# Side-chain changes in an antibody Fv designed against an XRE family regulator

The target is a bacterial XRE family transcriptional regulator, or possibly one domain of it. Its binding site comprises helical surfaces and adjoining loops.

Target sequence: MPSKPKPLQEIVAENVRRERTSLGISQEEFAARCGYHRTYIGAIERAERNITLSTLEALAAALKLDIKELLVRHD

Starting Fv: VH: QVQLQQWGAGLLKPSETLSLTCAVYGVSISGYWWYWIRQPPGKGLEWIGEISTIGITNYNPSLKSRVTISVDTSKNQFSLKLSSVTAADTAVYYCARQLKRTRKNRALALDIWGQGTMVTVSS VL: DIQMTQSPSSLSASVGDRVTITCRASQSNSYLLNWYQQKPGKAPKLLIYAASSLYSGVPSRFSGSGSGTDFTLTISSLQPEDFATYYCQQSYSLKYTFGQGTKLEIK

The two are predicted to dock like this:
């Protein structure tokens, strides 16, 4: 069976974690920037949440990142 | 072309609140981070704080207790309030836009600046 | 906080000279350093971002280099409009700090 491409939820999770760690900030600090609880950020980074477009916008804003960069696939 | 136009009172007495507004022309305020920077006469530049259009703010810790930055997306404007001013707050105040960072360029550079507002706090 | 120290504080140079200005960070800021030009009575203008990337519309005689703690702005052939004060700015830490400035004057 051919493998499925990663779902967008996993791509976003990986990109959020990569960009947060590249800024050198903890999940707790990142959650504070987004106005979310740390456990919500953890769930997002583990790809356990199907987030809204509004959440995606908040994540990109907190990372000071063009929102489209959160959707880019990295193989 | 993108331009920032800023205004507010330029002469204050000690203990008053500094209030400045920056209007954004040529681009929607949405999707960017917006900054306030100040420069005392003859001195260097000091970061005051920043805001996103969703209301996330970060402030210079040395000013944090006195600073409020707000955004009004309907007017395409953002503003600065600095309470309890003293003569040490005398400076030119600038608004600025952050160049969007990408995966390949992670610098948080300020590419568009307002013309500046001289604010003098009498002694 | 990352402190930014520029060198020299001022210099005099002639039109046509090659000029270098250095910026030293108190701890590594990777390549996340920007350079600005400011003329008297005017707002700063972005020249170089991410250590070496030339901002749109900036003449190619301006270049930047460096990473970690040591960064250099170079003007390969000085023009009359280049006499100004130059600032570096680190953008690695979230408390963004500027160097104290380098005033470039006509000799």
């Amino acid at each position: 069976m051919p493998s499925k491409p990663k779902p967008l939820q996993e791509i976003v999770a990986e990109n959020v974690r990569r960009e947060r760690t590249s800024l050198g900030i903890s999940q707790e600090e990142f959650a504070a920037r987004c106005g979310y609880h740390r456990t919500y950020i953890g769930a997002i980074e583990r790809a356990e949440r199907n987030i809204t477009l509004s959440t995606l916008e908040a994540l990109a804003a907190a990372l000071k990142l063009d929102i489209k960069e959160l959707l880019v696939r990295h193989d | 072309q993108v331009q920032l136009q800023q205004w507010g009172a330029g002469l204050l007495k000690p203990s008053e609140t500094l209030s400045l507004t920056c209007a954004v022309y040529g681009v929607s305020i949405s999707g960017y981070w917006w900054y306030w920077i100040r420069q005392p006469p003859g001195k260097g530049l000091e970061w005051i704080g920043e805001i996103s259009t969703i209301g996330i703010t970060n402030y210079n810790p040395s000013l944090k207790s006195r600073v409020t930055i707000s955004v009004d997306t309907s007017k395409n404007q953002f503003s600065l309030k600095l309470s309890s001013v003293t003569a040490a707050d005398t400076a030119v105040y600038y608004c600025a836009r952050q160049l969007k960072r990408t995966r390949k360029n992670r610098a948080l550079a300020l590419d568009i600046w307002g013309q500046g507002t001289m604010v003098t706090v009498s002694s | 906080d990352i402190q930014m120290t520029q060198s020299p504080s001022s210099l005099s140079a002639s039109v046509g000279d090659r000029v270098t200005i250095t910026c030293r960070a108190s701890q590594s800021n990777s390549y996340l350093l920007n350079w600005y030009q400011q003329k008297p009575g005017k707002a700063p203008k972005l020249l170089i971002y991410a250590a070496s990337s030339l901002y749109s519309g900036v003449p190619s005689r301006f270049s930047g280099s460096g990473s970690g703690t040591d960064f250099t702005l170079t003007i390969s052939s000085l023009q009359p409009e280049d006499f100004a004060t130059y600032y570096c700015q680190q953008s690695y830490s979230l408390k963004y700090t500027f160097g104290q400035g380098t005033k470039l004057e006509i000799k």

All structures and binding effects described here are computed, not measured. Numbering is sequential along each chain. Antibody residues are labelled heavy or light, and unlabelled residues belong to the target.

The starting interface centres on K64, which forms a salt bridge with heavy E50 and hydrogen bonds with heavy Y35 and light Y96, while heavy W33, Q98 and L108 lie against it. Nearby, heavy R101 and R106 both pair with E19.

## Trial 1: light S to R at position 93

Binding-wise, the light R93 variant is predicted to be greatly improved. The serine, in CDR-L3, has no stable target contact. The arginine makes a main-chain hydrogen bond with L23, bonds to the G24 backbone and rests against that glycine, while light Y92 gains contact with L23. This broader foothold may explain the gain, although backbone bonds need not require arginine. The variant becomes the parent sequence, the best so far and the base for further mutations.

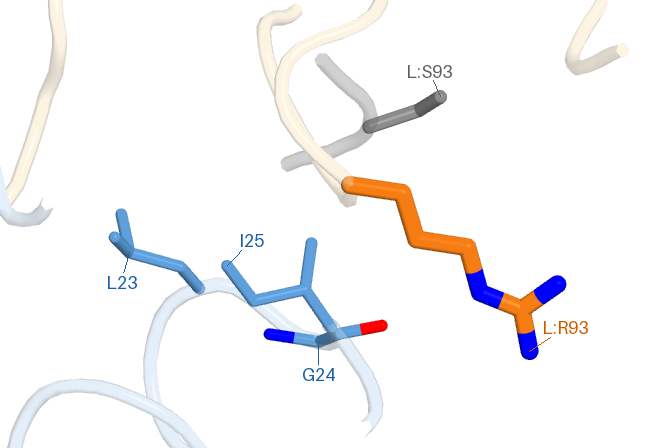
Light S to R at position 93 near L23, G24 and I25, with the old binder laid onto the new pose (old side chain gray, new orange, target blue). Each close-up shows one of several predicted models, with close polar atoms joined by dashes; the discussion ignores those that don't recur across predictions.

## Trial 2: heavy N to S at position 58, Q to S at 98 and R to Y at 101; light Y to K at 92

For this binder, these four mutations are predicted to hinder binding. In CDR-H3, heavy Y101 replaces the E19 salt bridge with hydrogen bonds to E19 and S22, and heavy S98 releases K64. Heavy S58 loses a hydrogen bond to R33, and light K92 only grazes L23. Lost charge pairing and packing could both contribute.

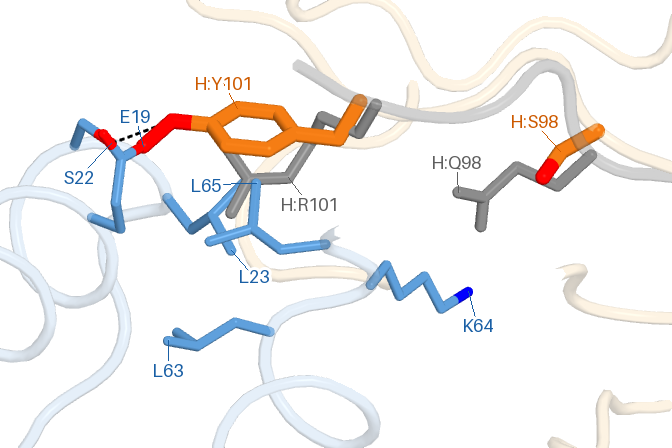
Heavy R to Y at position 101 and Q to S at 98, near E19, S22 and K64.

## Trial 3: heavy T to I at position 53, I to R at 56 and R to K at 106; light L to T at 94

The binder bearing these mutations falls far short of the parent sequence in the prediction. Heavy K106 keeps its charge but loses the E19 salt bridge. Light T94 hydrogen-bonds to R33 but leaves L23, as does light Y92. In CDR-H2, heavy R56 reaches the C34 backbone, while heavy I53 makes no lasting contact. The new polar bonds apparently cannot offset the losses.

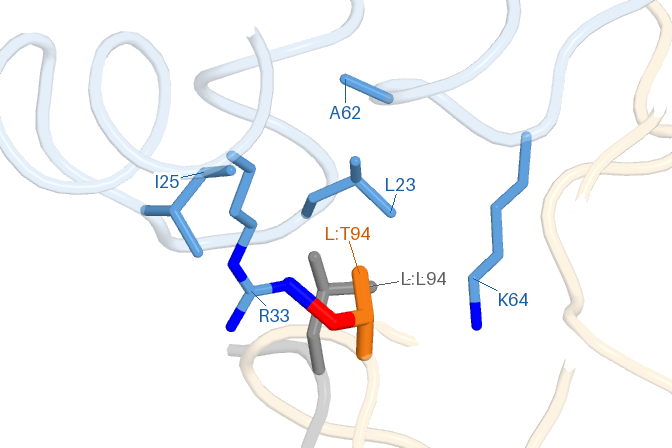
Light L to T at position 94, near L23, R33 and K64.

## Trial 4: heavy Y to D at position 35

Predicted binding of the heavy D35 variant is impaired. The CDR-H1 tyrosine hydrogen-bonds to K64, whereas aspartate does not engage the target. Its charge complements lysine, but it is probably too short to reach.

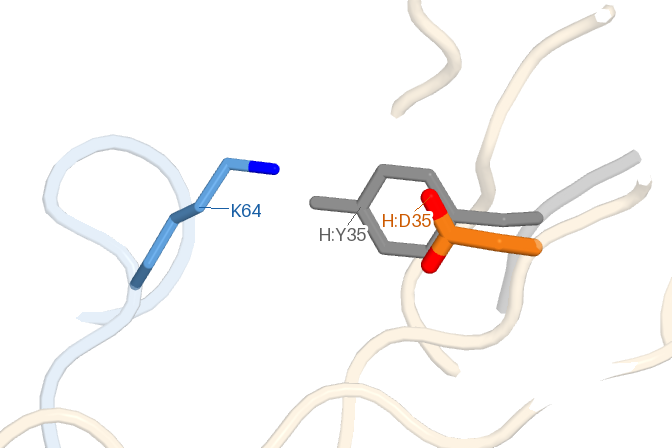
Heavy Y to D at position 35, with K64.

## Trial 5: heavy S to E at position 52 and R to E at 103

Introducing these two glutamates hinders modelled binding. Heavy E52 settles against A61. Heavy E103 removes a positive charge near R18 and still touches H74, but loses the hydrogen bond to it. Light Y92 also slips off L23 and G24, so the cost may be partly indirect.

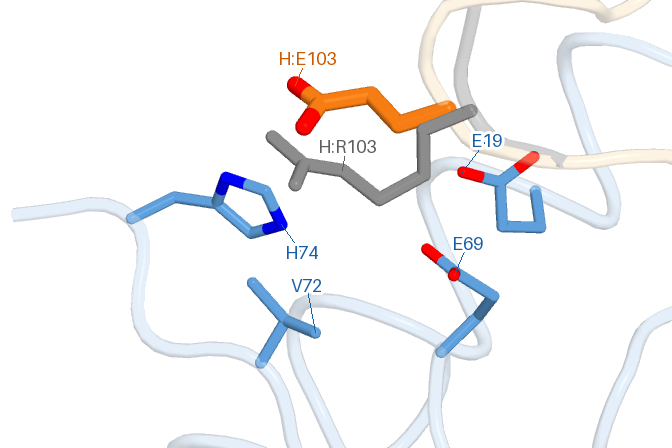
Heavy R to E at position 103, near E69, V72 and H74.

## Trial 6: heavy L to N at position 108; light L to T at 94

The binder bearing both leucine replacements is predicted to underperform the parent sequence by a wide margin. Heavy N108 now only brushes K64, and light T94 retains R33 but gives up L23 and K64. These polar side chains probably cover L23 and the hydrocarbon stem of K64 less well.

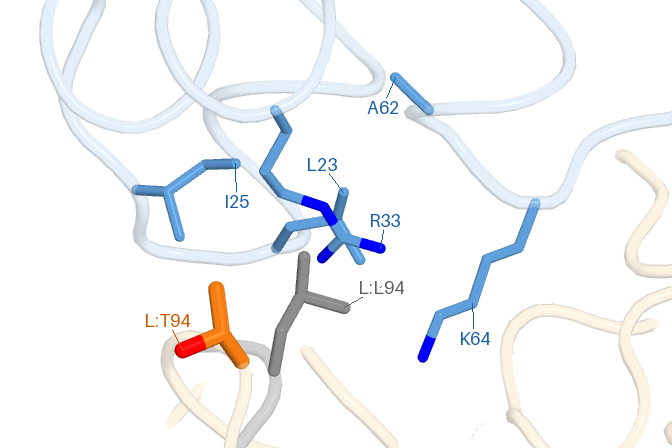
Light L to T at position 94, with L23, R33 and K64.

## Trial 7: heavy R to E at position 106 and L to Y at 108; light Y to G at 92 and R to A at 93

Binding-wise, this quadruple variant is computed to be severely impaired. The replaced residues contact E19, K64, L23 and G24, but the variant has no reliable pose, so contacts cannot explain the result. Repulsion between heavy E106 and E19 is one possibility.

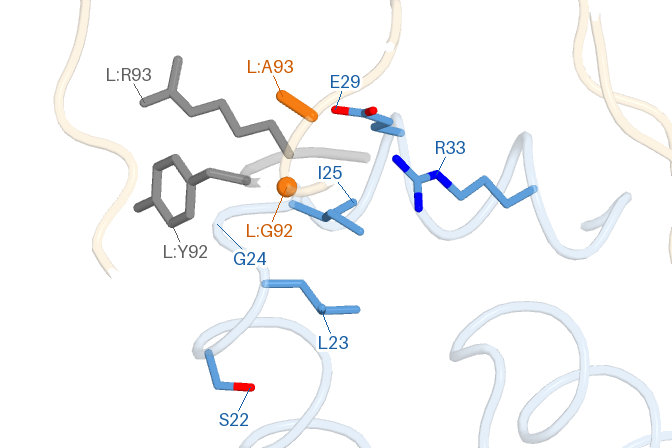
Light R to A at position 93 and Y to G at 92, with L23, G24 and I25.

## Trial 8: light Y to R at position 92

Arginine at light position 92 is expected to hinder binding. Tyrosine lies against L23 and G24, whereas arginine merely skims them. An aromatic ring seems better suited to this uncharged patch.

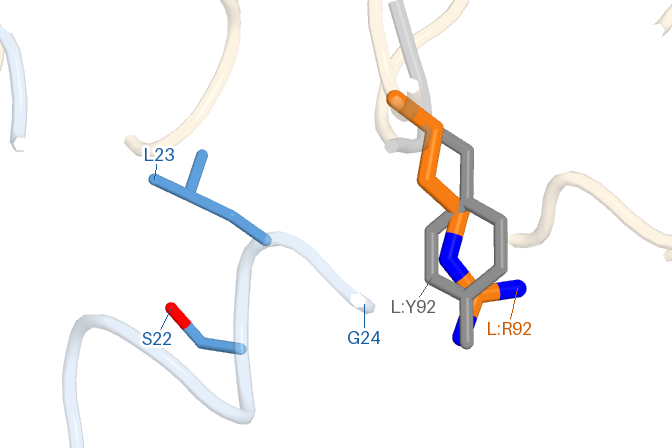
Light Y to R at position 92, near S22, L23 and G24.

## Trial 9: heavy S to N at position 52, I to L at 54 and I to M at 56; light Y to Q at 55

The binder bearing these mutations outperforms the parent sequence in the prediction. Heavy I56 scarcely reaches R33, whereas heavy M56 covers A58 and A61, which heavy L54 relinquishes while keeping E57. Heavy N52 remains marginal and light Q55 stays off the target. Flexible methionine may fit the shallow alanine surface, although this trial does not isolate it. All four mutations are carried forward.

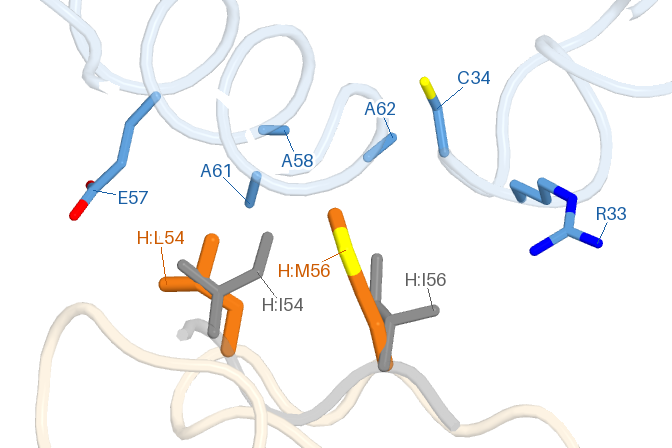
Heavy I to L at position 54 and I to M at 56, near E57, A58 and A61.

## Trial 10: heavy L to D at position 54 and R to N at 101

Modelled binding of this double variant is greatly impaired. Heavy R101 bridges to E19 and lies across L23, K64 and L65; the shorter asparagine holds only the K64 backbone. Heavy D54 leaves E57, plausibly because their charges repel.

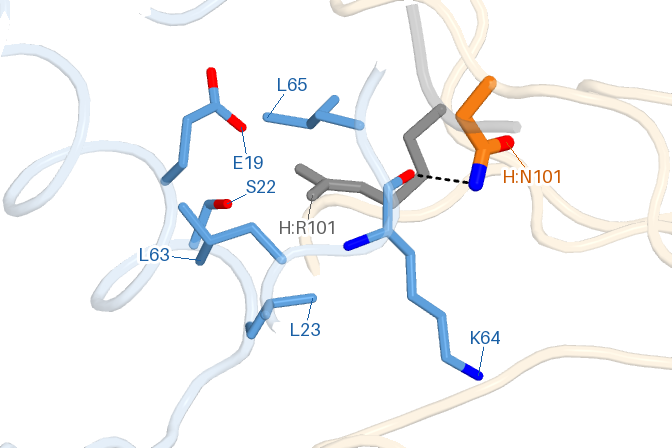
Heavy R to N at position 101, near E19, L23, K64 and L65.

## Trial 11: light S to N at position 30 and R to I at 93

For this binder, the pair is predicted to be roughly binding-neutral. Light N30, like serine, just brushes S22. Light I93 loses the L23 backbone bond and the G24 contact, and the contacts do not explain why this is tolerated. Neither mutation is kept.

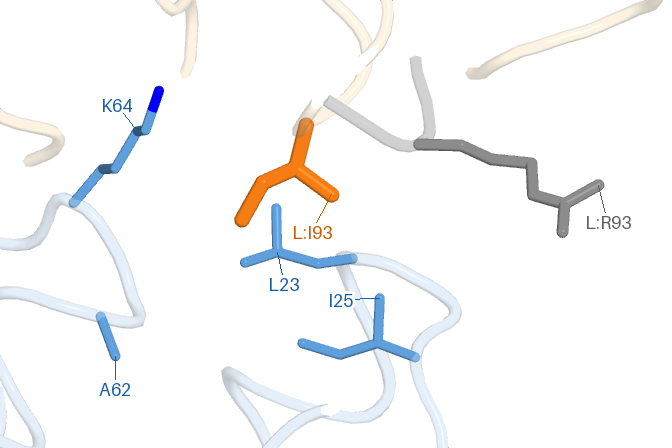
Light R to I at position 93 near L23 and I25, with the old binder laid onto the new pose.

## Trial 12: light S to L at position 30

The binder bearing light L30 is expected to perform much like the parent sequence. A glancing contact with S22 disappears, suggesting that this CDR-L1 position contributes little. The parent sequence is retained.

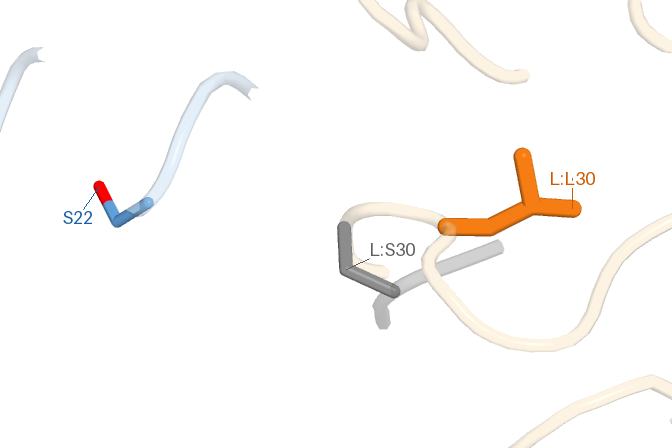
Light S to L at position 30, with S22.

## Trial 13: heavy M to L at position 56

Binding-wise, the heavy L56 variant is predicted to be strongly impaired. Leucine keeps A61 but loses A58. Methionine's unbranched reach may matter more than hydrophobicity alone, though so small a contact change hardly accounts for so large a drop.

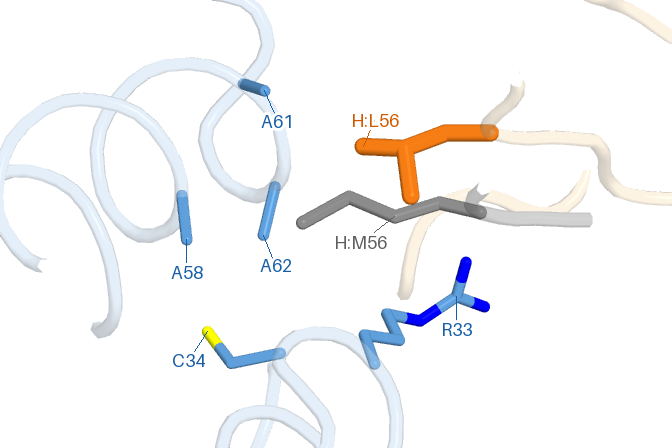
Heavy M to L at position 56, near A58, A61 and A62.

## Trial 14: heavy L to H at position 108; light R to S at 93

Together, these mutations greatly hinder computed binding. Heavy H108 keeps K64 and adds L23. Light S93 bonds to the L23 and G24 backbones but no longer lies against G24. Elsewhere, heavy R101 loses its packing against K64. Histidine may unsettle that region, but the two mutations' effects cannot be separated.

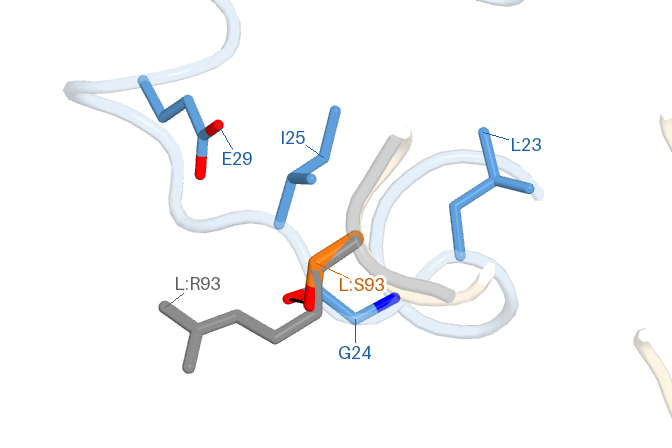
Light R to S at position 93, near L23, G24 and E29.

## Trial 15: heavy R to S at position 106; light Y to G at 92

The binder bearing these smaller residues is predicted to underperform the parent sequence. Heavy S106 forfeits the E19 salt bridge, and light G92 barely meets L23. Neighbouring light R93 and L94 also lose contacts, suggesting that the tyrosine helps position CDR-L3.

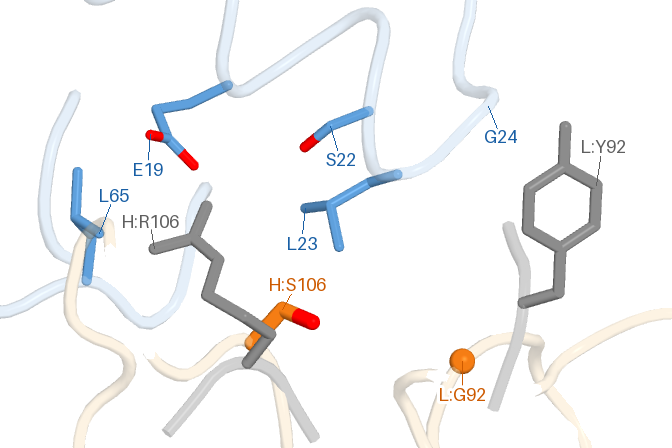
Heavy R to S at position 106 and light Y to G at 92, near E19, L23 and G24.

## Trial 16: heavy L to P at position 99 and K to P at 100

Predicted binding of the double-proline variant is improved. Heavy P99, like the leucine, makes no stable contact. Heavy P100 keeps D66 and adds L65, although heavy Q98 no longer lies against K64. Prolines restrict the backbone and may hold CDR-H3 in a suitable shape. Both are kept.

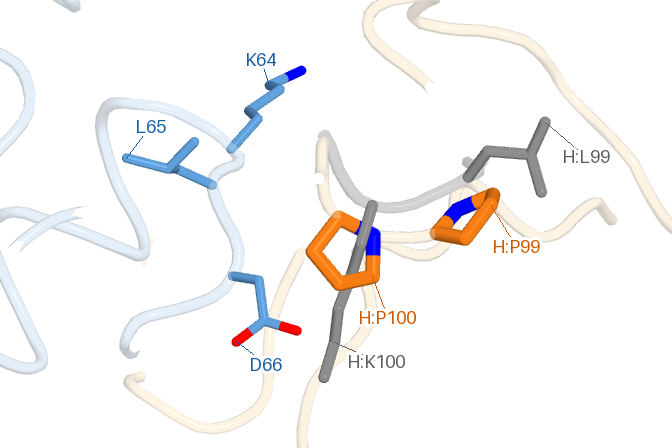
Heavy L to P at position 99 and K to P at 100, near K64, L65 and D66.

## The final design and what the target favors

The best design combines the mutations of trials 1, 9 and 16. Its interface is confidently modelled, and it is predicted to bind far better than the starting Fv.

Final Fv: VH: QVQLQQWGAGLLKPSETLSLTCAVYGVSISGYWWYWIRQPPGKGLEWIGEINTLGMTNYNPSLKSRVTISVDTSKNQFSLKLSSVTAADTAVYYCARQPPRTRKNRALALDIWGQGTMVTVSS VL: DIQMTQSPSSLSASVGDRVTITCRASQSNSYLLNWYQQKPGKAPKLLIYAASSLQSGVPSRFSGSGSGTDFTLTISSLQPEDFATYYCQQSYRLKYTFGQGTKLEIK

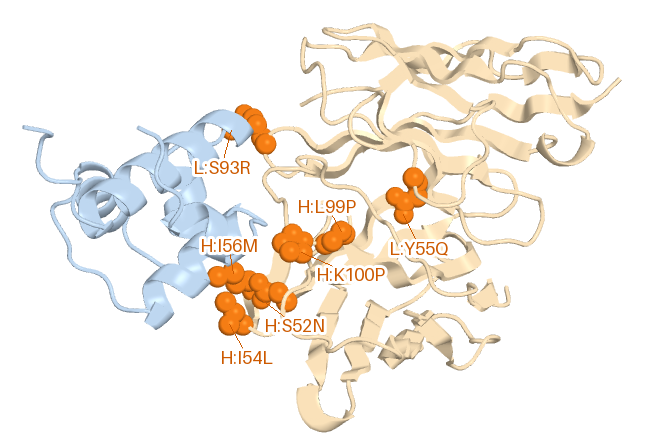
The final complex, with the target pale blue, the binder pale orange and side chains that differ from the start as orange spheres.

The predictions favor enclosing K64 with an acid at heavy 50, aromatic residues at heavy 33 and 35, and leucines at heavy 108 and light 94. They favor arginines at heavy 101 and 106 for E19, methionine at heavy 56 over A58, A61 and A62, and the proline pair at heavy 99 and 100. Near L23 and G24, they favor tyrosine at light 92 and arginine over serine at light 93. That arginine also pairs with E29 in the final model, although isoleucine is tolerated in one combination.

The predictions argue against shortening the side chains that reach K64 or E19, making the two leucines polar, removing the ring at light 92, or placing leucine at heavy 56. Single mutations support the preferences at heavy 35 and 56 and light 92 and 93; the rest are inferred from combined mutations or modelled contacts.